Designing a minibinder against an OmpR family response regulator

How should a small protein cover a surface where oily side chains lie beside charged ones? This site, on a DNA-binding OmpR family response regulator from Sphingomonadales, mixes methionines and other nonpolar residues with acidic groups. The binder has 89 residues and faces the site with two helices.

Target sequence: MTFATSPARRSILIVEDEAMIAMMLEEFLETLGHQVRGVAATLTEARDRVRDGGFDLAILDCHLDGEEVWPIAEMLDRADIPFILSSGGAMDEVPAPFAGRPMLAKPYTIGTISDILAASGEK

Starting binder: MIILDIEKFPGGLFELKVKSKNISPRLLARLESLLVVFVPSAIDIELTDDEIKEKAIKYIQEFVKQKQGVDVPAKNIEVRIKHGKHPHN

The two are predicted to dock like this:
Amino acid sequence: MTFATSPARRSILIVEDEAMIAMMLEEFLETLGHQVRGVAATLTEARDRVRDGGFDLAILDCHLDGEEVWPIAEMLDRADIPFILSSGGAMDEVPAPFAGRPMLAKPYTIGTISDILAASGEK
Amino acid sequence: MIILDIEKFPGGLFELKVKSKNISPRLLARLESLLVVFVPSAIDIELTDDEIKEKAIKYIQEFVKQKQGVDVPAKNIEVRIKHGKHPHN
């Protein structure tokens, strides 16, 4: 019995270097009725996935394998693909072009994920 | 052997601890911090104790594979869940 008034099923790219977190996100998103297109654990993998396409939303960890995710965010913007930022708690340094993007603060729950996806789907 | 102890309390509160001789204290603390993300969500969507155990085993296997390059058989991971009345300090 689902109250999820989610918009249409999304195809989502996860960019996250902690494999356990990526697995948890994948399971939560699938529980919510979405498809996970793939998981990228490095900037190189993320670039390849964005170039390959096949997804309509990305969830980006602000720090990827000790590096910052902003080059991927720039690629997504150029491709006109929306994304949600994932943050470890304290305000990360988010560059001005991305300061207004939806932010999913860790620790997140299936409820906070559901809420942010519903808000993002309106656009 | 990796042991995950979870104690669930009324009101959605819980405590957890991971023990293993083959995982450094730093990595154990990291694993615990990640499991703290999972357990509240599992409680919120009312997963059974068996479902929680099954998913936790998979998460621990993935963590150890990534951090140490080791495929830990499920039989070497024990998840114990009990239901307490009051959280410990």
């Amino acid at each position: 019995m689902t109250f999820a008034t989610s918009p249409a099923r999304r195809s989502i790219l996860i960019v996250e270097d902690e494999a356990m977190i990526a697995m948890m996100l994948e399971e939560f998103l699938e529980t919510l009725g979405h498809q996970v297109r793939g998981v990228a654990a490095t900037l190189t993998e993320a670039r390849d996935r964005v170039r390959d396409g096949g997804f309509d939303l990305a969830i980006l960890d602000c720090h990827l394998d000790g590096e910052e995710v902003w080059p991927i965010a720039e690629m997504l913007d150029r491709a006109d693909i929306p994304f949600i930022l994932s943050s470890g708690g304290a305000m990360d340094e988010v560059p001005a072009p991305f300061a207004g993007r939806p932010m999913l603060a860790k620790p997140y729950t299936i409820g906070t994920i559901s809420d942010i996806l519903a808000a993002s789907g309106e656009k | 052997m990796i042991i995950l102890d979870i104690e669930k309390f009324p009101g959605g509160l819980f405590e957890l601890k991971v023990k293993s001789k083959n995982i450094s204290p730093r990595l154990l603390a990291r694993l615990e911090s990640l499991l703290v993300v999972f357990v509240p969500s599992a409680i919120d969507i009312e997963l059974t104790d068996d479902e929680i155990k099954e998913k936790a085993i998979k998460y621990i296997q993935e963590f150890v594979k990534q951090k140490q390059g080791v495929d830990v058989p499920a039989k070497n991971i024990e998840v114990r869940i009990k239901h307490g009345k009051h959280p410990h300090n």

All structures and outcomes here come from computation, and none from experiment. Each mutant is built on and compared with the incumbent, the best design so far. Changes come in pairs, so explanations that single out one are inferences. Residues belong to the binder unless assigned to the target.

1. Is it true that the L34F+F63Y mutant and the starting design bind about equally? No, the mutant is predicted to bind worse. L34 on helix 1 rests against target M20 and I21, and F63 on helix 2 meets the same methionine. The mutant cannot be placed reliably, so crowding by the larger side chains is only a possibility.

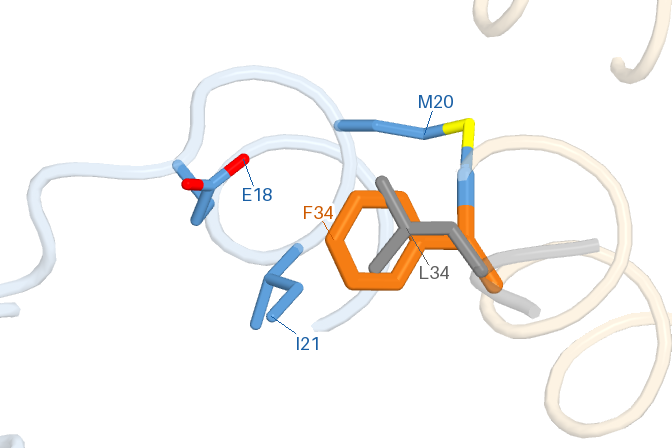
L34F beside target E18, M20 and I21, with the old side chain gray, the new one orange and target residues blue. Each close-up shows one of several predicted models, with close polar atoms joined by dashes; the description keeps to bonds found in a majority of the models.

2. Does P40E+E62V improve binding? Yes, the predicted gain is large, and this mutant becomes the incumbent. Position 40 on helix 1 makes no lasting target contact with either residue. On helix 2, V62 touches target A19 and M23 just as E62 did. Valine plausibly covers this nonpolar patch without the cost of stripping water from a carboxylate, while removing proline may steady helix 1.

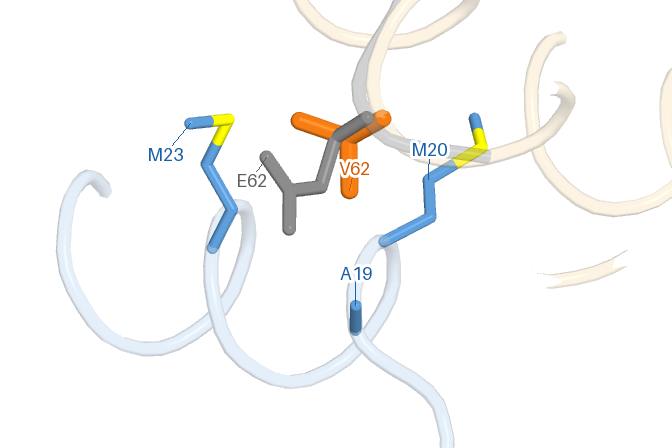
E62V with target A19, M20 and M23.

3. Does F38L+K67R damage binding? It does; modelled binding suffers badly. F38 on helix 1 grazes target M24, whereas L38 has no steady contact. On helix 2, R67 preserves the salt bridge to target E18. Y59 gains a hydrogen bond to the backbone of target M24, but S41 loses its own to the backbone of target I110, suggesting an unfavorable shift in the fit.

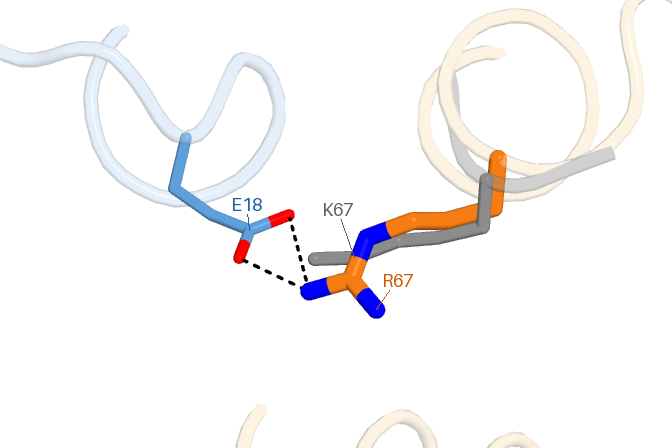
K67R beside target E18.

4. Do L35Y+I45E and the incumbent bind about equally? No, the mutant is predicted to bind far worse. Both helix 1 positions keep their partners, target M20 for 35 and target I110 for 45, but the latter pairing now presses a charge against hydrocarbon, which is probably costly. Although L34 gains contact with target E18, the backbone bond made by S41 disappears.

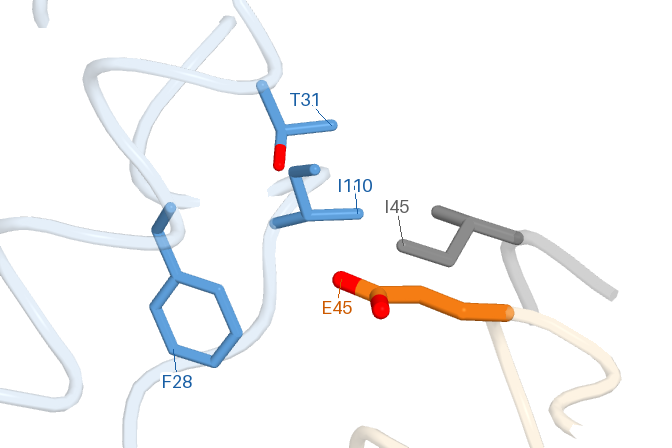
I45E with target F28, T31 and I110.

5. Is L35A+D44A an improvement? No, it is a predicted regression. L35 lies against target M20, which alanine scarcely reaches, and the faint contact between D44 on helix 1 and target I110 vanishes. Thinner nonpolar cover over the methionine is the likelier cause.

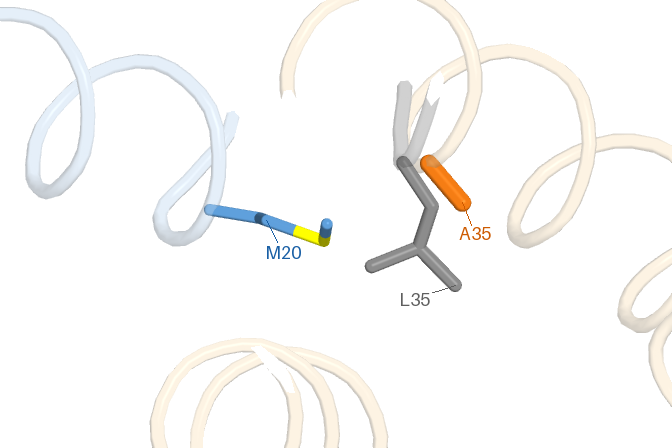
L35A beside target M20.

6. Does R30H+E54K harm binding? It doesn't; computed binding improves, and both changes are carried forward. On helix 1, H30 replaces arginine's salt bridge to target E18 with a hydrogen bond and close packing. V37 also reaches target T109, and V62 reaches target M20. The compact ring may let the helices settle more snugly. Position 54 on helix 2 stays out of contact, though lysine could complement the acidic site from a distance.

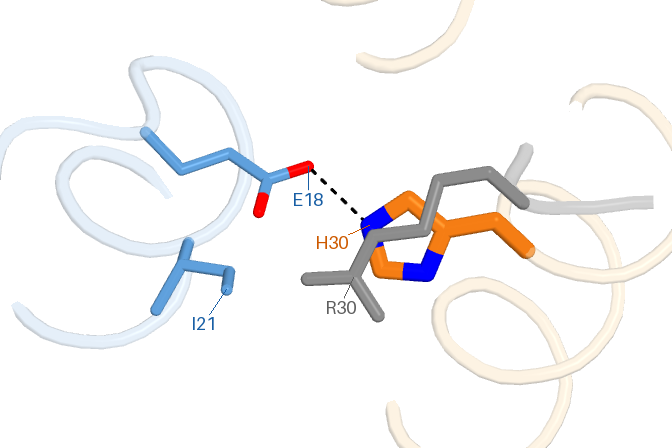
R30H with target E18 and I21.

7. Is it true that L34Y+Q66R binds about as well as the incumbent? No, it is expected to bind far worse. Tyrosine brings bulk and a hydroxyl to leucine's place beside target M20 and I21. Arginine replaces a helix 2 glutamine that hydrogen-bonds to the backbone of target D17 and A19. Either could spoil the fit, but the mutant's placement is too uncertain to tell.

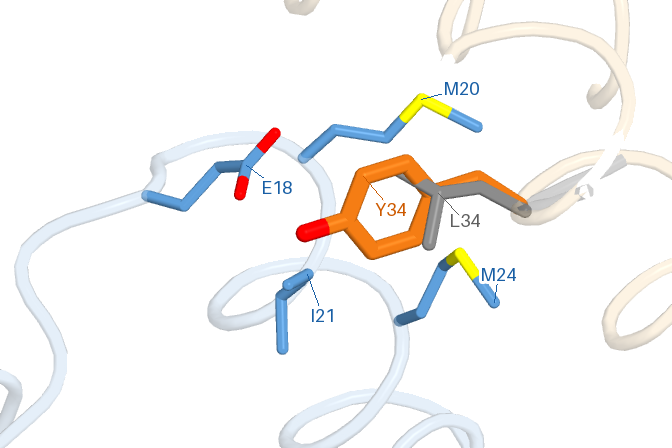
L34Y laid onto the earlier design's pose, with target E18, M20, I21 and M24.

8. Does D44Y+Y59T improve binding? No, predicted binding falls sharply. D44 only brushes target I110, but Y59 on helix 2 spans target M20, M23, M24 and E27, hydrogen-bonding to the last. No dependable arrangement emerges for the mutant, and threonine is probably too short to stand in for that ring.

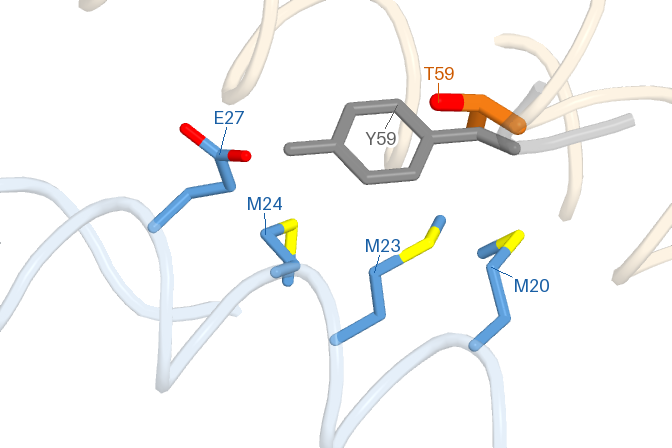
Y59T with target M20, M23, M24 and E27.

9. Does H30Y+K55I damage binding? It does, and the computed loss is large. Y30 retains both the hydrogen bond and the packing with target E18. On helix 2, however, I55 gives up lysine's salt bridge to target E27, a likely source of the penalty. The contacts that V37 and V62 gained in mutant 6 also go.

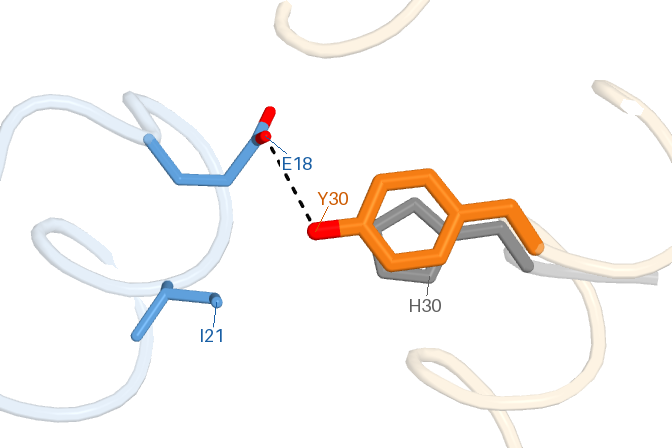
H30Y with target E18 and I21.

10. Do H30R+F63V and the incumbent bind about equally? No, the mutant is modelled as far weaker. R30 restores the salt bridge to target E18, and V63 still touches target M20. Yet L31 and L35 both lose that methionine, and V37 loses target P107. The phenylalanine ring may organize the surrounding nonpolar cluster, though undoing R30H could also contribute.

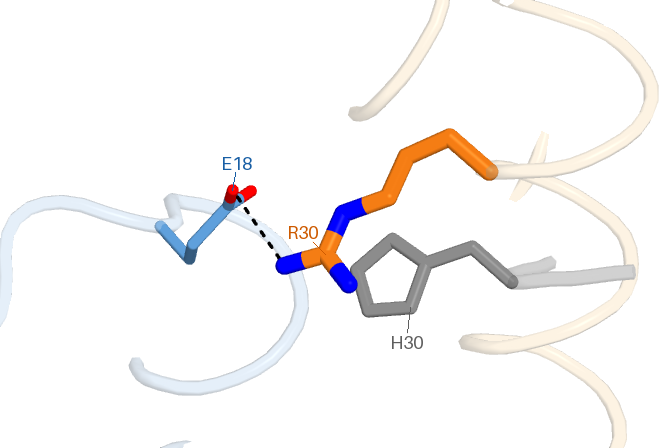
H30R beside target E18.

11. Does L34F+V37L represent an improvement? No, a large predicted regression. F34 adds target M24 to its partners, while L37, a turn along helix 1, loses target M24 and T109 and keeps only target P107. H30, L35 and S41 each lose an interaction too, as though the added bulk props the helix away.

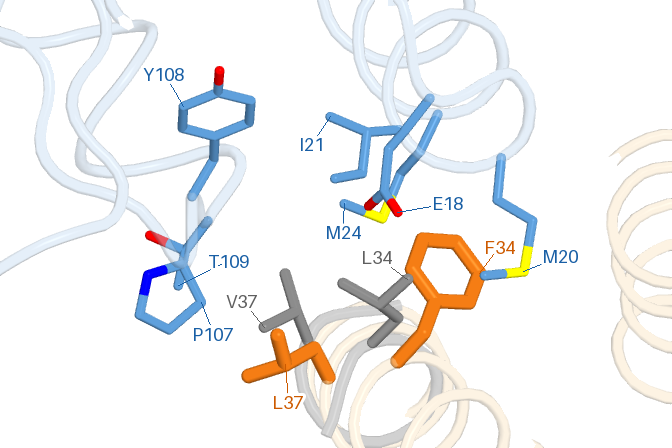
L34F+V37L with target E18, M20, I21, M24, P107, Y108 and T109.

12. Does K58E+K67V hurt binding? It does; predicted binding suffers. K58 on helix 2 lies against target M23, whereas E58 puts a negative charge near target E27. V67 forfeits lysine's packing and salt bridge with target E18, and V37 slips off target T109. Both changes plausibly worsen the match to the acidic residues.

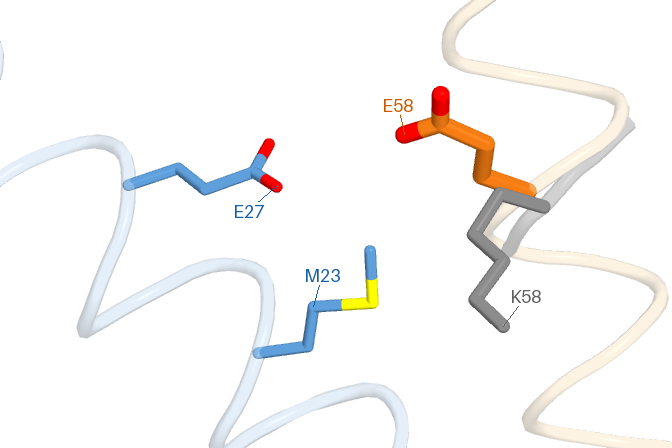
K58E with target M23 and E27.

13. Is it true that V62A+Q68L roughly matches the incumbent? No, computed binding is far worse. V62 touches target A19, M20 and M23, but alanine reaches only the last. K58 also loses target M23, and V37 loses target T109. Since position 68 on helix 2 has no regular target partner either way, lost packing at 62 is the simpler explanation.

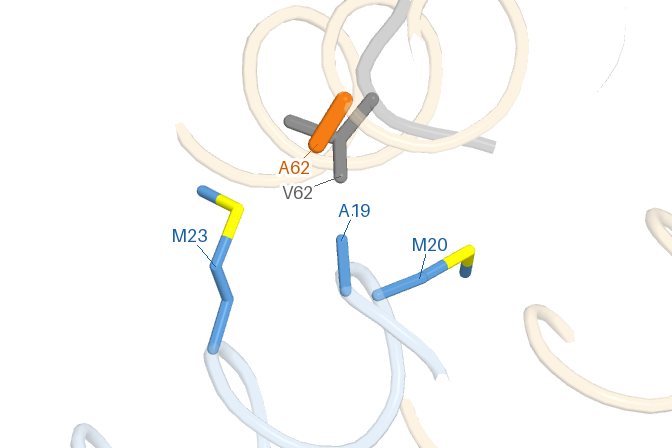
V62A with target A19, M20 and M23.

14. Does L35V+Q66F improve binding? No, it is predicted to weaken greatly. Valine shortens a side chain that covers target M20, and phenylalanine cannot reproduce glutamine's hydrogen bonds to the backbone of target D17 and A19. Both are plausible costs, but the modelled complex is too uncertain to show new contacts.

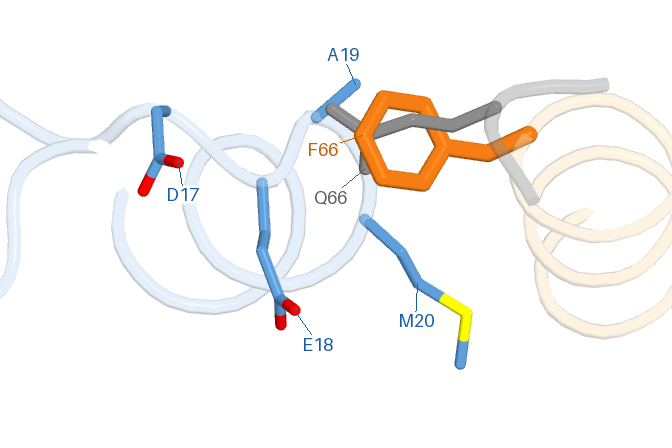
Q66F with target D17, E18, A19 and M20.

15. Does V37I+Q66N damage binding? It does; expected binding drops steeply. I37 keeps target M24 and P107 but loses target T109. N66 still touches target A19 but makes neither backbone bond, suggesting that the amide needs glutamine's extra methylene to reach. H30, S41 and V62 each shed a contact, while L34 gains one.

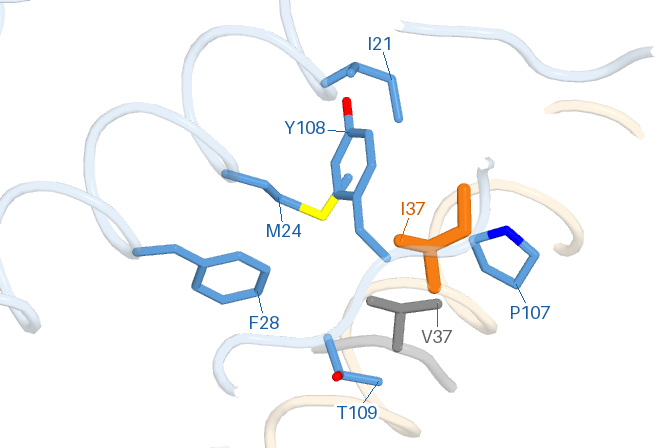
V37I with target I21, M24, F28, P107, Y108 and T109.

16. Do V36G+V37A and the incumbent bind about equally? No, the mutant is predicted to bind better and becomes the incumbent. Position 36 on helix 1 stays off the target. A37 keeps target P107 while releasing target M24 and T109, and E40 now rests on that threonine. Given mutants 11 and 15, a smaller residue at 37 may seat the helix better, though the contacts alone do not explain the gain.

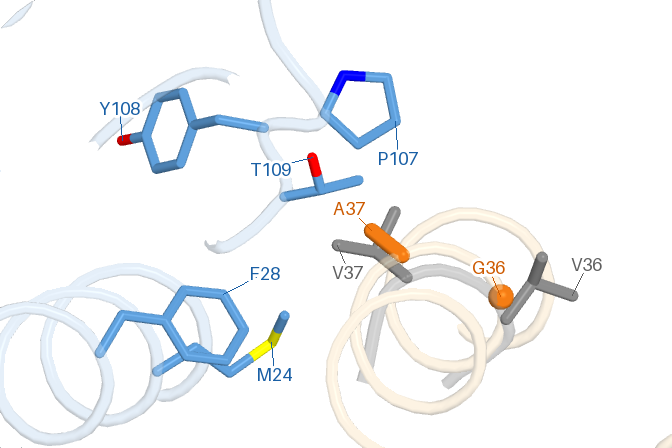
V36G+V37A with target M24, F28, P107, Y108 and T109.

17. Is K67Y+N89R an improvement? No, predicted binding is about the same, so the incumbent stays. Y67 still lies against target E18, with a hydrogen bond that apparently compensates for the lost salt bridge. Q66 loses its packing with target A19, and position 89, in the terminal loop, remains unengaged.

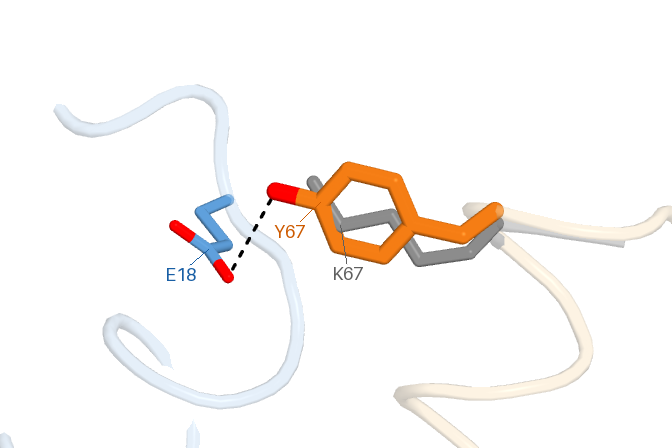
K67Y beside target E18.

18. Does A37G+Y59I harm binding? It does, severely in the prediction. Glycine removes the methyl that meets target P107 and may loosen the helix next to G36. Isoleucine lacks both the ring that covers the target's three methionines and the hydroxyl that bonds to target E27. The mutant has no trustworthy placement, and the two costs cannot be separated.

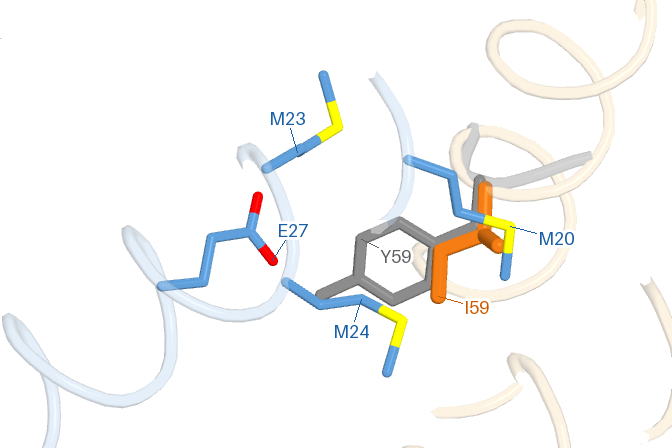
Y59I laid onto the earlier design's pose, with target M20, M23, M24 and E27.

19. Is it true that E15R+K19R and the incumbent bind about equally? Yes, they are computed to be about equal, and the incumbent is retained. Both positions lie on strand 2 without lasting target contact before or after, which probably explains why the added positive charge matters so little.

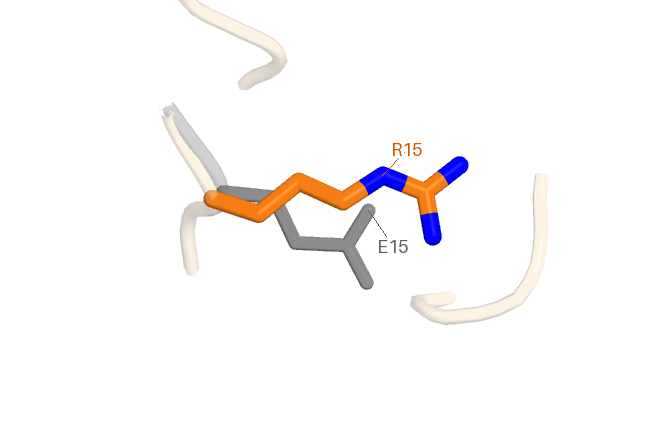
E15R, with no target residue near enough to be drawn.

The best design overall is mutant 16, which carries R30H+V36G+V37A+P40E+E54K+E62V. It is predicted to bind far better than the start, and its interface is modelled with confidence.

Final binder: MIILDIEKFPGGLFELKVKSKNISPRLLAHLESLLGAFVESAIDIELTDDEIKKKAIKYIQVFVKQKQGVDVPAKNIEVRIKHGKHPHN

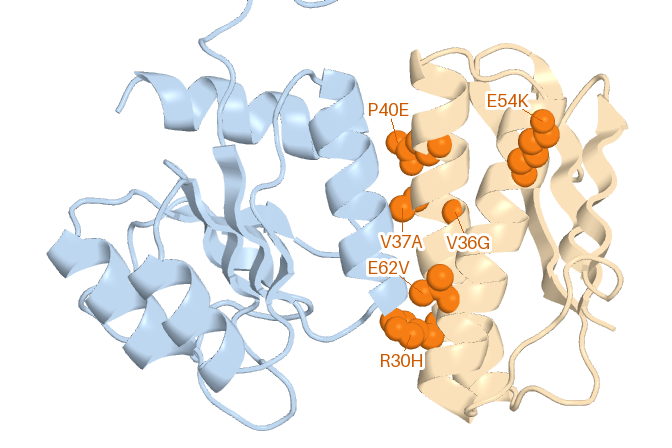
The whole final complex, with the target pale blue, the binder pale orange and side chains that differ from the start as orange spheres.

For this target, the predictions favor a closely fitted nonpolar center. L31, L34, L35 and F63 surround target M20, V62 covers target A19, M20 and M23, and Y59 lies across the three methionines while bonding to target E27. Further along helix 1, they favor a small alanine against target P107, with S41 bonding to the backbone of target I110 and nonpolar I45 resting on that residue.

At the rim, they favor polar groups of suitable reach: Q66 for the backbone of target D17 and A19, positive K55 for target E27, and H30 together with lysine or tyrosine at 67 for target E18. Judging from paired changes, the things to avoid are extra bulk at 34 or 37, smaller side chains at 35, 59, 62 or 63, acidic residues at 45, 58 or 62, and loss of the glutamine at 66.